Q: The target is dihydrofolate reductase from a Flavobacteriales bacterium.

Target sequence: MIGGRKVGVFAAMSLDGHLAEPNDGLDFLASVQREDEDYGYMAFASRVVGYVVGRRTFDVVTELCGGQFPHAGKWPIYVVTSTASDRSDMDGVTFGSLENLASWLEANTPETQGDGIIWCDGGGQLISALSDQIDEWTLSVVPTLLGAGIPLFREGRPSVRLLAVGAASYDSGLIQLRYTLAP

Starting minibinder: GRDRELPLMKAALRSAAKKYGLSIDELKAFFANPDPDNEEYKKAREVMYVFISQFGLTRKEFLEIVRELR

Computed backbone of the complex, before any changes:
């Protein structure tokens, strides 16, 4: 929990724990693309009441999407950065420190009653920094060993004990794993 | 739903096409016949995968959005 809100990760990775190829490439996802399958995204997205992302991931996605962040205007967005003082030019997007995240969530997101959740969308540095406060993990494992790449899980994170709550296999070879934070 | 996000997705795809020097028709042709080994269109493929991951699109939904670009 952060700021009294449940926090969830919903992410894809290679079997050897990479979120991207070394050049930030995503071609490894091609093998699991299917015509009518969203791997539970819409079910998860319907629960989201706020969105938290690292500054580098925000900048990469914004650039690839032509200067606009995809979720701007849909959810309250917090971009974690140490250099927050110069960015306020995008509606519904706040730039702030990790230390201010809890108070910002309290002020800017509804309480997570029922199944409501804050989506922590990485990157791996942010997920590692928040790992002991992430309540739910949905990890889509792509059937590929990348051998090298951008790790989803960073060294130096605290050891966190999880409780397995489910797994799903897909025709594509994708396996989705679900965990909760252990008491 | 997706309907609130559709104008944003179309605008972002147009901006990506312009940034990479592709006409809308060229962009449509590339996604109709994708080749993961084609380095010429690597950035366009990255935009597709980012959109799919960020909006949770099926491949069919993404191609329908591309088809409707003007």
């Amino acid at each position: 929990m952060i700021g009294g809100r449940k926090v969830g990760v919903f992410a894809a990775m290679s079997l050897d724990g990479h979120l991207a190829e070394p050049n930030d490439g995503l071609d490894f996802l091609a093998s699991v693309q299917r015509e009518d399958e969203d791997y539970g995204y819409m079910a998860f997205a319907s629960r989201v009441v706020g969105y938290v992302v690292g500054r580098r991931t925000f900048d990469v996605v914004t650039e690839l999407c032509g200067g606009q962040f995809p979720h701007a205007g849909k959810w309250p967005i917090y971009v974690v950065t140490s250099t927050a003082s110069d960015r306020s030019d995008m509606d519904g997007v706040t730039f702030g420190s990790l230390e201010n995240l809890a108070s910002w969530l309290e002020a800017n997101t509804p309480e997570t009653q029922g199944d409501g959740i804050i989506w922590c969308d990485g990157g791996g540095q942010l997920i590692s920094a928040l790992s002991d406060q992430i309540d739910e993990w949905t990890l889509s494992v792509v059937p590929t060993l990348l051998g090298a790449g951008i790790p989803l899980f960073r060294e130096g994170r605290p050891s966190v004990r999880l409780l397995a709550v489910g797994a799903a296999s897909y025709d594509s070879g994708l396996i989705q794993l679900r965990y909760t934070l252990a008491p | 739903g997706r309907d609130r996000e559709l104008p944003l997705m179309k605008a972002a795809l147009r901006s990506a096409a312009k940034k990479y020097g592709l006409s809308i028709d060229e962009l449509k042709a590339f996604f109709a016949n994708p080749d993961p080994d084609n380095e010429e269109y690597k950035k366009a493929r990255e935009v597709m995968y980012v959109f799919i991951s960020q909006f949770g699109l099926t491949r069919k939904e993404f191609l329908e959005i591309v088809r409707e670009l003007r």

A: Every structure and change in binding here is computed, not measured.

Q: Is the Arg45Lys/Glu46Thr/Val50Met/Lys60Tyr variant a better binder than the start?

A: No, it is predicted to be poorer. Previously, binder Arg45 forms a salt bridge with target Asp27, Val50 touches target Val61, and Lys60 holds target Glu35. The variant cannot be placed reliably, so no single mutation can be blamed. The start remains the running best.

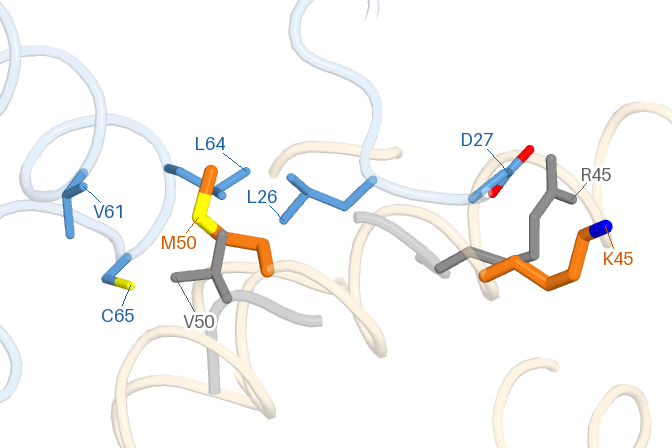
Val50Met and Arg45Lys with target Leu26, Asp27, Val61, Leu64 and Cys65; old side chains are gray, new ones orange and target residues blue. Here and below, any dashes link polar atoms that lie close in one sampled model; the discussion ignores those that don't recur across predictions.

Q: Is Arg59Lys bad news for binding?

A: Neither good nor bad, by prediction. A backbone hydrogen bond to target Arg34 fades, while binder Glu46 gains bonds to the target's Leu26 and Asp27 backbone, perhaps compensating. The mutation is not kept.

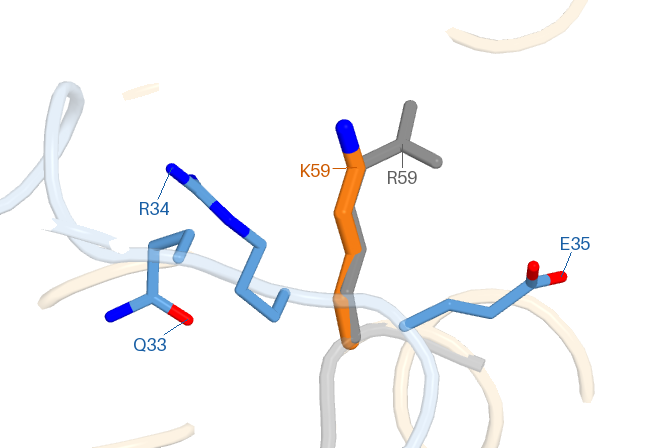
Arg59Lys with target Gln33, Arg34 and Glu35.

Q: Does Phe51Ile improve recognition of the target?

A: No, predicted recognition is about the same. Phenylalanine rests against target Cys65, whereas the smaller isoleucine finds no lasting partner, suggesting that this contact is dispensable. The start stays.

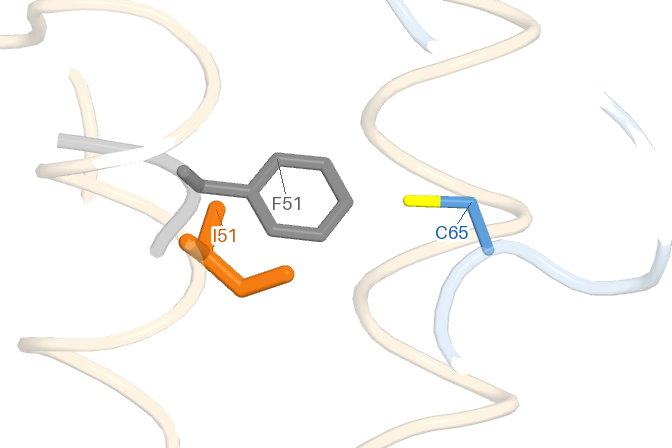
Phe51Ile with target Cys65.

Q: Does Ser53Lys/Gln54Met make a better binder?

A: Yes, it is predicted to be better and becomes the running best. Lys53 reaches target Leu26, which serine does not. Met54 gives up glutamine's side-chain hydrogen bonds to target Tyr51, His71 and Asp121, but lies against Val61, Cys65 and Pro70. A nonpolar chain plausibly suits that greasy patch, though either mutation could be responsible.

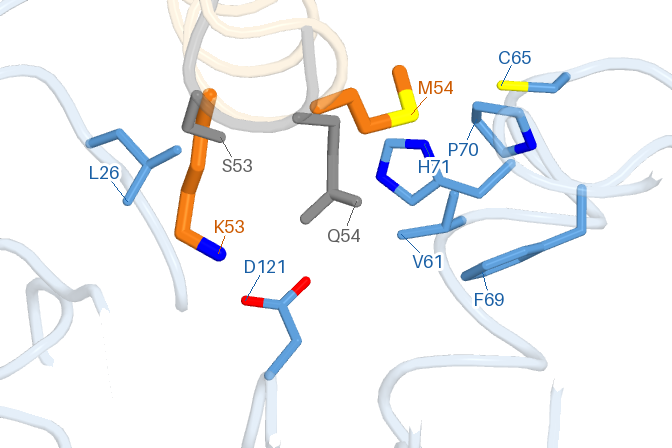
Gln54Met and Ser53Lys with target Leu26, Val61, Cys65, Pro70, His71 and Asp121.

Q: Is Gly56Ala bad news?

A: Yes, the prediction worsens, so glycine stays. Alanine presses on target Tyr41, which glycine only grazes, but binder Thr58 and Arg59 lose contacts with target Glu37 and Arg34. This binder loop may need glycine's conformational freedom.

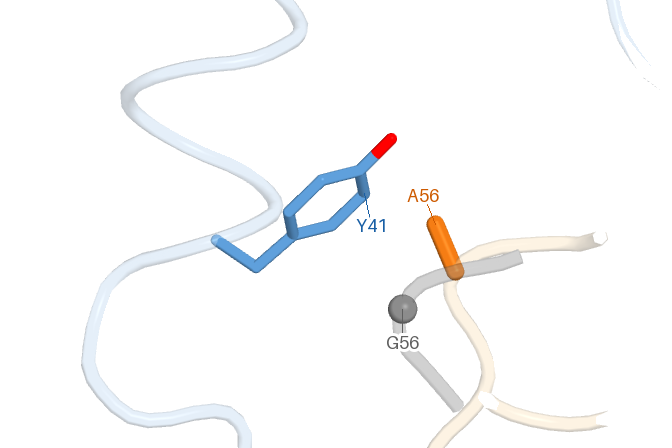
Gly56Ala with target Tyr41.

Q: Does Glu46Arg/Tyr49Asn/Arg59Lys/Lys60Arg improve recognition?

A: Yes, predicted recognition improves, and all four carry forward. Replacing Glu46 removes a negative charge near target Glu21 and Asp27. Where tyrosine leans on the target, Asn49 hydrogen-bonds to its Asp27, Gln33 and Leu26 backbone. Lys59 keeps the backbone bond to target Arg34, and Arg60 adds a salt bridge to target Asp36. Together they seem better matched to this acidic surface.

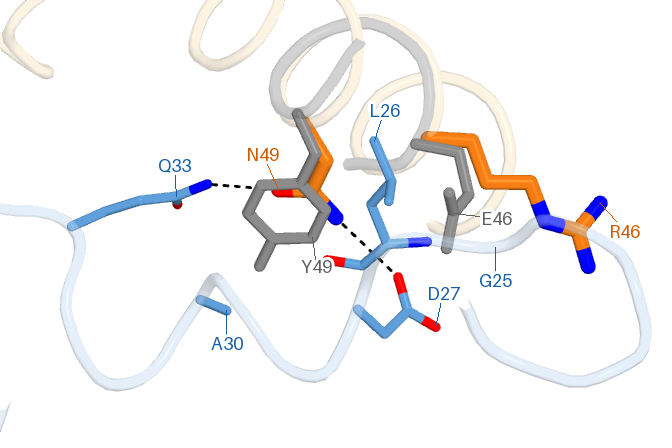
Tyr49Asn and Glu46Arg with target Gly25, Leu26, Asp27, Ala30 and Gln33.

Q: Is Leu8Ile/Asn49Tyr a better binder than the running best?

A: No, it is expected to be poorer and is dropped. Ile8 keeps target Pro70 but loses Gln68. Tyr49 trades asparagine's hydrogen bonds for packing, and binder Arg45 loses its salt bridge to target Asp27. The polar losses may be the cost.

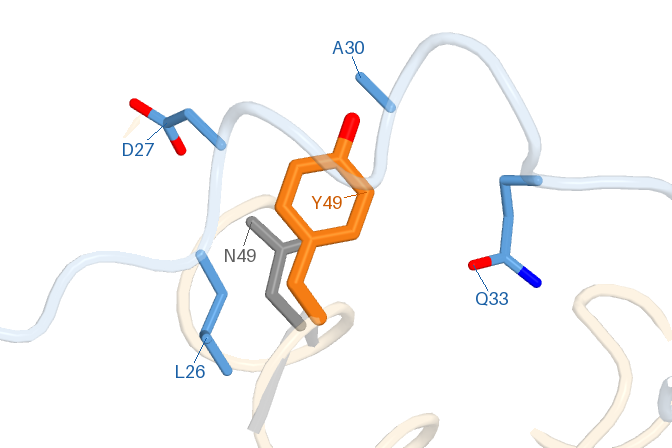
Asn49Tyr with target Leu26, Asp27, Ala30 and Gln33.

Q: Does Ala16Tyr hurt binding?

A: Yes, according to the prediction, so alanine stays. Both residues touch target Leu64, and binder Lys19 even regains a salt bridge to target Glu63. The contacts do not explain the decline.

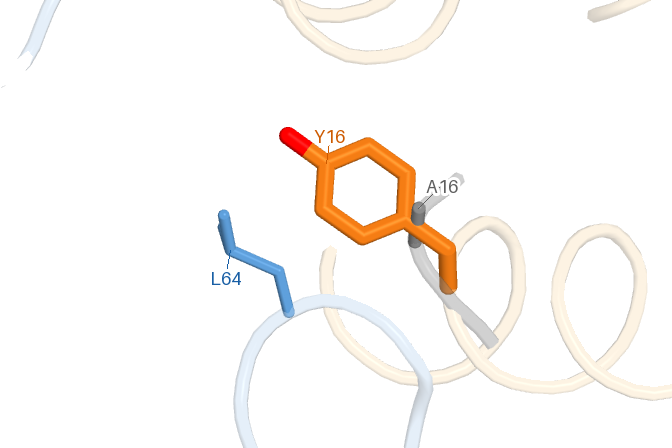
Ala16Tyr with target Leu64.

Q: Is recognition improved by Leu8Arg/Ala11Asp/Val47Ile?

A: Yes, modelled recognition improves, making this the running best. Leu8 lies against target Gln68 and Pro70, whereas Arg8 hydrogen-bonds to the backbone of target Ala72. Positions 11 and 47 have no steady partner before or after. Arginine, a long hydrogen-bond donor, is a plausible contributor, but is not tested alone.

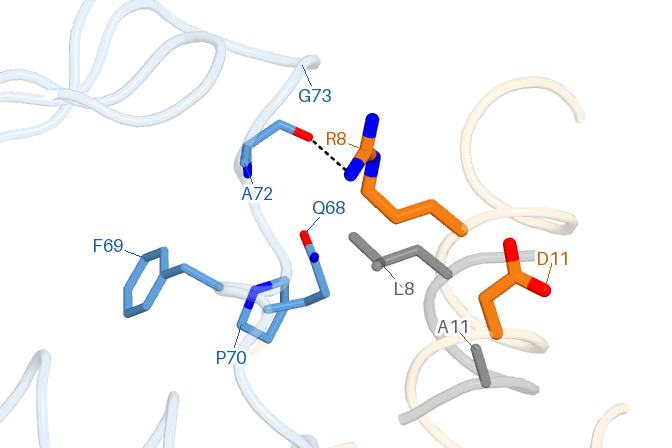
Leu8Arg and Ala11Asp with target Gln68, Phe69, Pro70, Ala72 and Gly73.

Q: Does Glu5Asp/Asn49Gln/Val50His/Met54Leu bind better?

A: No, it is predicted to be on par and is not adopted. Asp5 preserves the salt bridge to target Lys74, and Leu54, like methionine, touches target Val61 and His71. Gln49 loses the bond to target Asp27, while His50 adds one to the target's Asp24 backbone. Gains and losses may cancel.

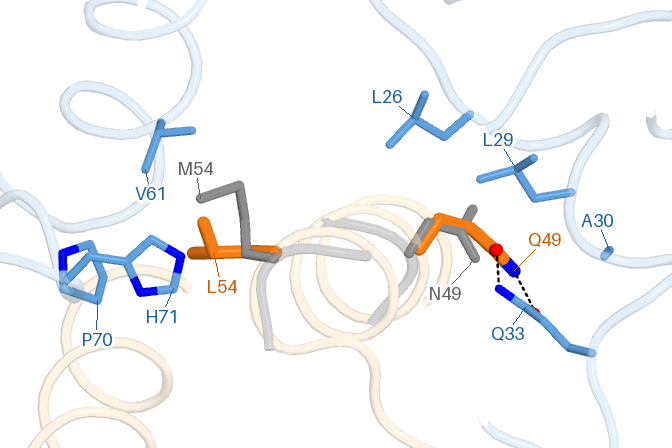
Met54Leu and Asn49Gln with target Leu26, Leu29, Ala30, Gln33, Val61, Pro70 and His71.

Q: Is Asn49Tyr alone bad news?

A: Yes, predicted binding is far worse, so asparagine stays. The ring touches target Leu26, Leu29 and Gln33 and bonds to the Ala30 backbone, but the hydrogen bonds to Asp27 and Gln33 disappear. Binder Lys53 also loses target Leu26. This site appears to prefer a compact amide to aromatic bulk.

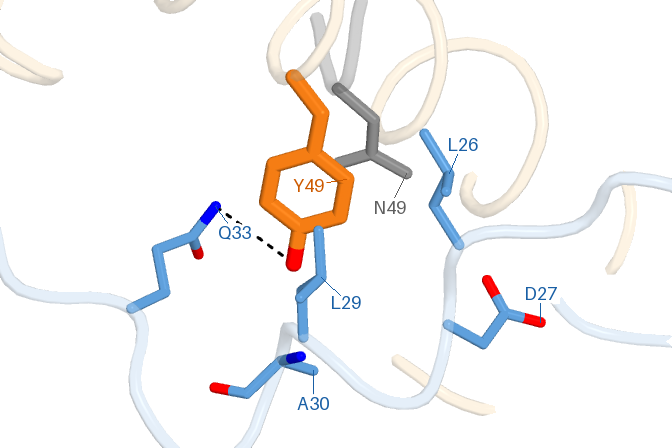
Asn49Tyr with target Leu26, Asp27, Leu29, Ala30 and Gln33.

Q: Does Ala12Ile confer improved recognition?

A: Yes, computed recognition improves, and the mutation is kept. Isoleucine retains alanine's contact with target Cys65 and extends to Gln68, while binder Arg8 gains bonds to the target's Phe69 and Pro70 backbone. The larger side chain probably fills spare room beside this target loop.

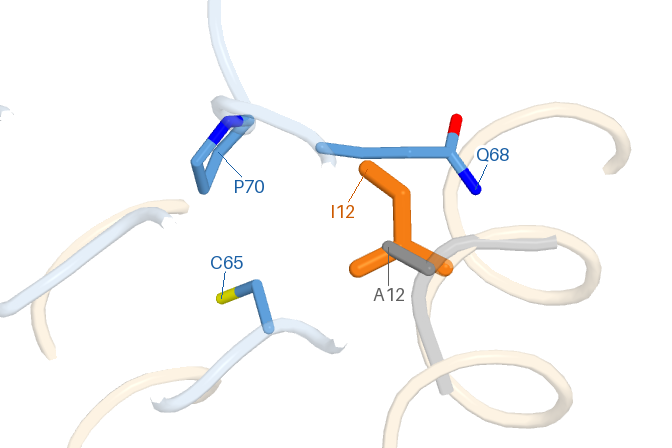
Ala12Ile with target Cys65, Gln68 and Pro70.

Q: Is Arg8Phe/Lys53Ala a better binder?

A: No, it is predicted to be poorer and is discarded. Phe8 lies against target Pro70 and Ala72 but cannot replace arginine's hydrogen bonds to that loop's backbone. Ala53 scarcely reaches target Leu26, where lysine rests. Either loss could matter.

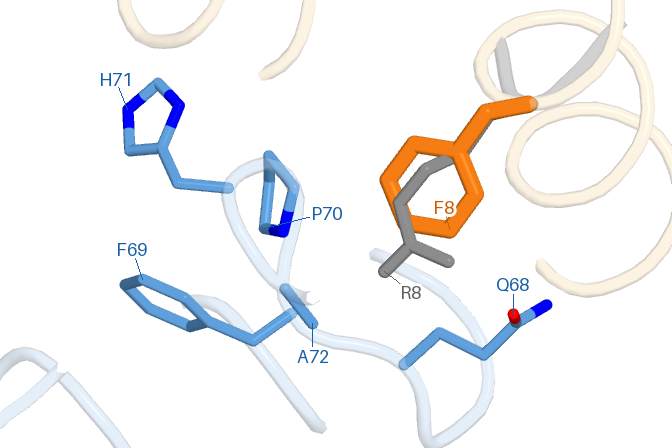
Arg8Phe with target Gln68, Phe69, Pro70, His71 and Ala72.

Q: Is Ser15Trp/Ile52Thr bad for binding?

A: Yes, it is expected to weaken binding, so neither is kept. Trp15 still touches target Gly66 but replaces serine's hydrogen bond to Gln68 with packing. Thr52 bonds to target Gln33, which isoleucine simply touches, while binder Asn49 loses its own bond there, possibly through competition.

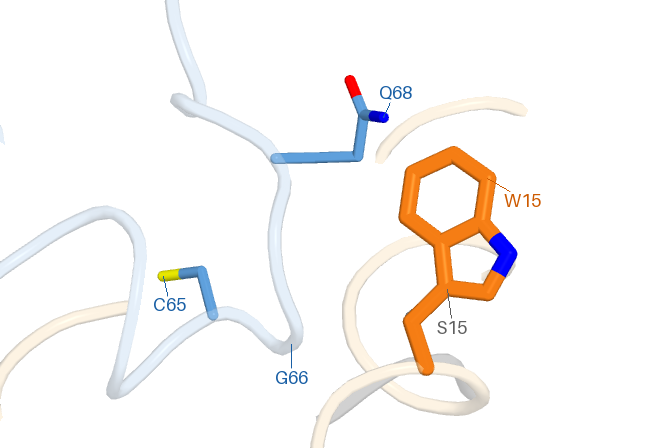
Ser15Trp with target Cys65, Gly66 and Gln68.

Q: Does the binder mutation Asp35Lys improve recognition?

A: No, predicted recognition is essentially unaffected. Neither side chain holds a target contact, which probably explains why reversing the charge matters little. The running best stands.

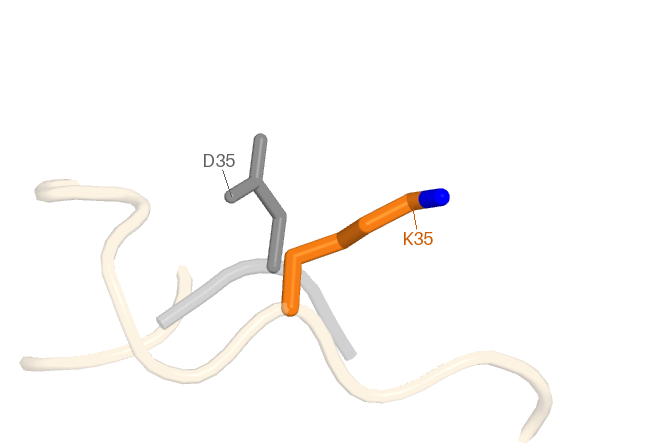
Asp35Lys, with no target residue close enough to be drawn.

Q: Does Tyr20Phe/Leu63Lys make a better binder?

A: Yes, it is modelled as better, and both carry forward. Phe20 keeps tyrosine's contact with target Leu64 and adds Glu63. Binder Lys63 forms a salt bridge with target Glu35, where leucine has no steady partner. Closer packing and complementary charge may both help.

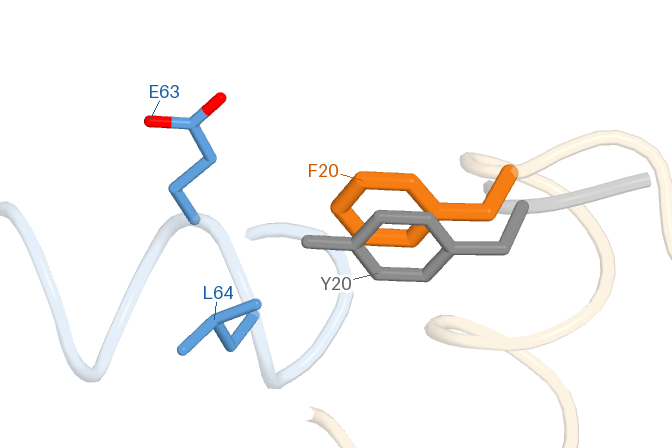
Tyr20Phe with target Glu63 and Leu64.

Q: Is Arg45Leu/Ile47Phe bad news?

A: Yes, predicted binding declines, and the pair is dropped. Uncharged Leu45 forfeits the salt bridge to target Asp27. Phe47 reaches target Cys65, whereas isoleucine only brushes Leu64, but binder Ala16 and Phe20 lose their contacts with that target helix, hinting at crowding.

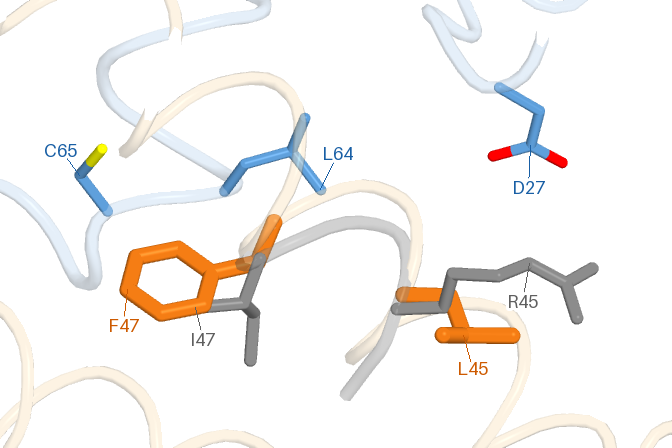
Ile47Phe and Arg45Leu with target Asp27, Leu64 and Cys65.

Q: Which design is best overall?

A: The variant that adds Tyr20Phe/Leu63Lys. It is predicted to bind far better than the start, with a confidently modelled interface.

Final sequence: GRDRELPRMKDILRSAAKKFGLSIDELKAFFANPDPDNEEYKKARRIMNVFIKMFGLTKREFKEIVRELR

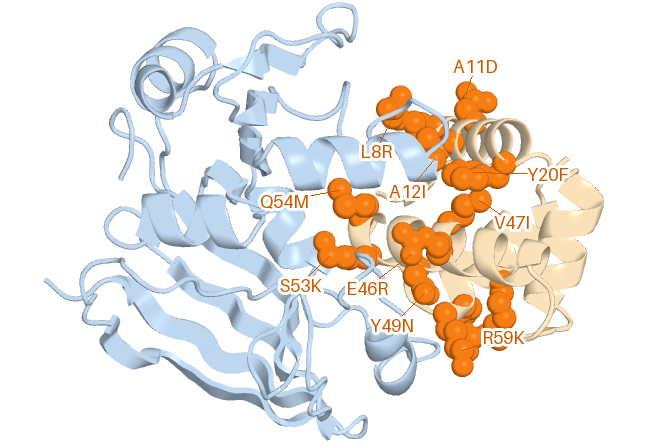
The final complex, with the target pale blue, the binder pale orange and side chains that differ from the start as orange spheres.

Q: What does this target want from a binder?

A: The predictions favor positive side chains facing its acidic residues: binder Arg45 at target Asp27, and binder Arg60 and Lys63 at target Asp36 and Glu35. They also favor nonpolar binder residues at 12, 20, 50 and 54, covering the target's surface from Val61 to Pro70, with the long stem of binder Lys53 against target Leu26.

Hydrogen bonds complete the interface: binder Arg8 to the target's backbone around Pro70, Ser15 to target Gln68, a small amide at 49 to target Asp27, and the backbone of binder residues 59 and 60 to target Arg34 and Glu35. An acidic residue at binder position 5 pairs with target Lys74.

The clearest things to avoid, each tested alone, are tyrosine at binder position 49 or 16 and alanine in place of Gly56. Less certainly, since other mutations accompany them, the predictions disfavor large rings at 8, 15 and 47, negative charge at 46, and loss of Arg45.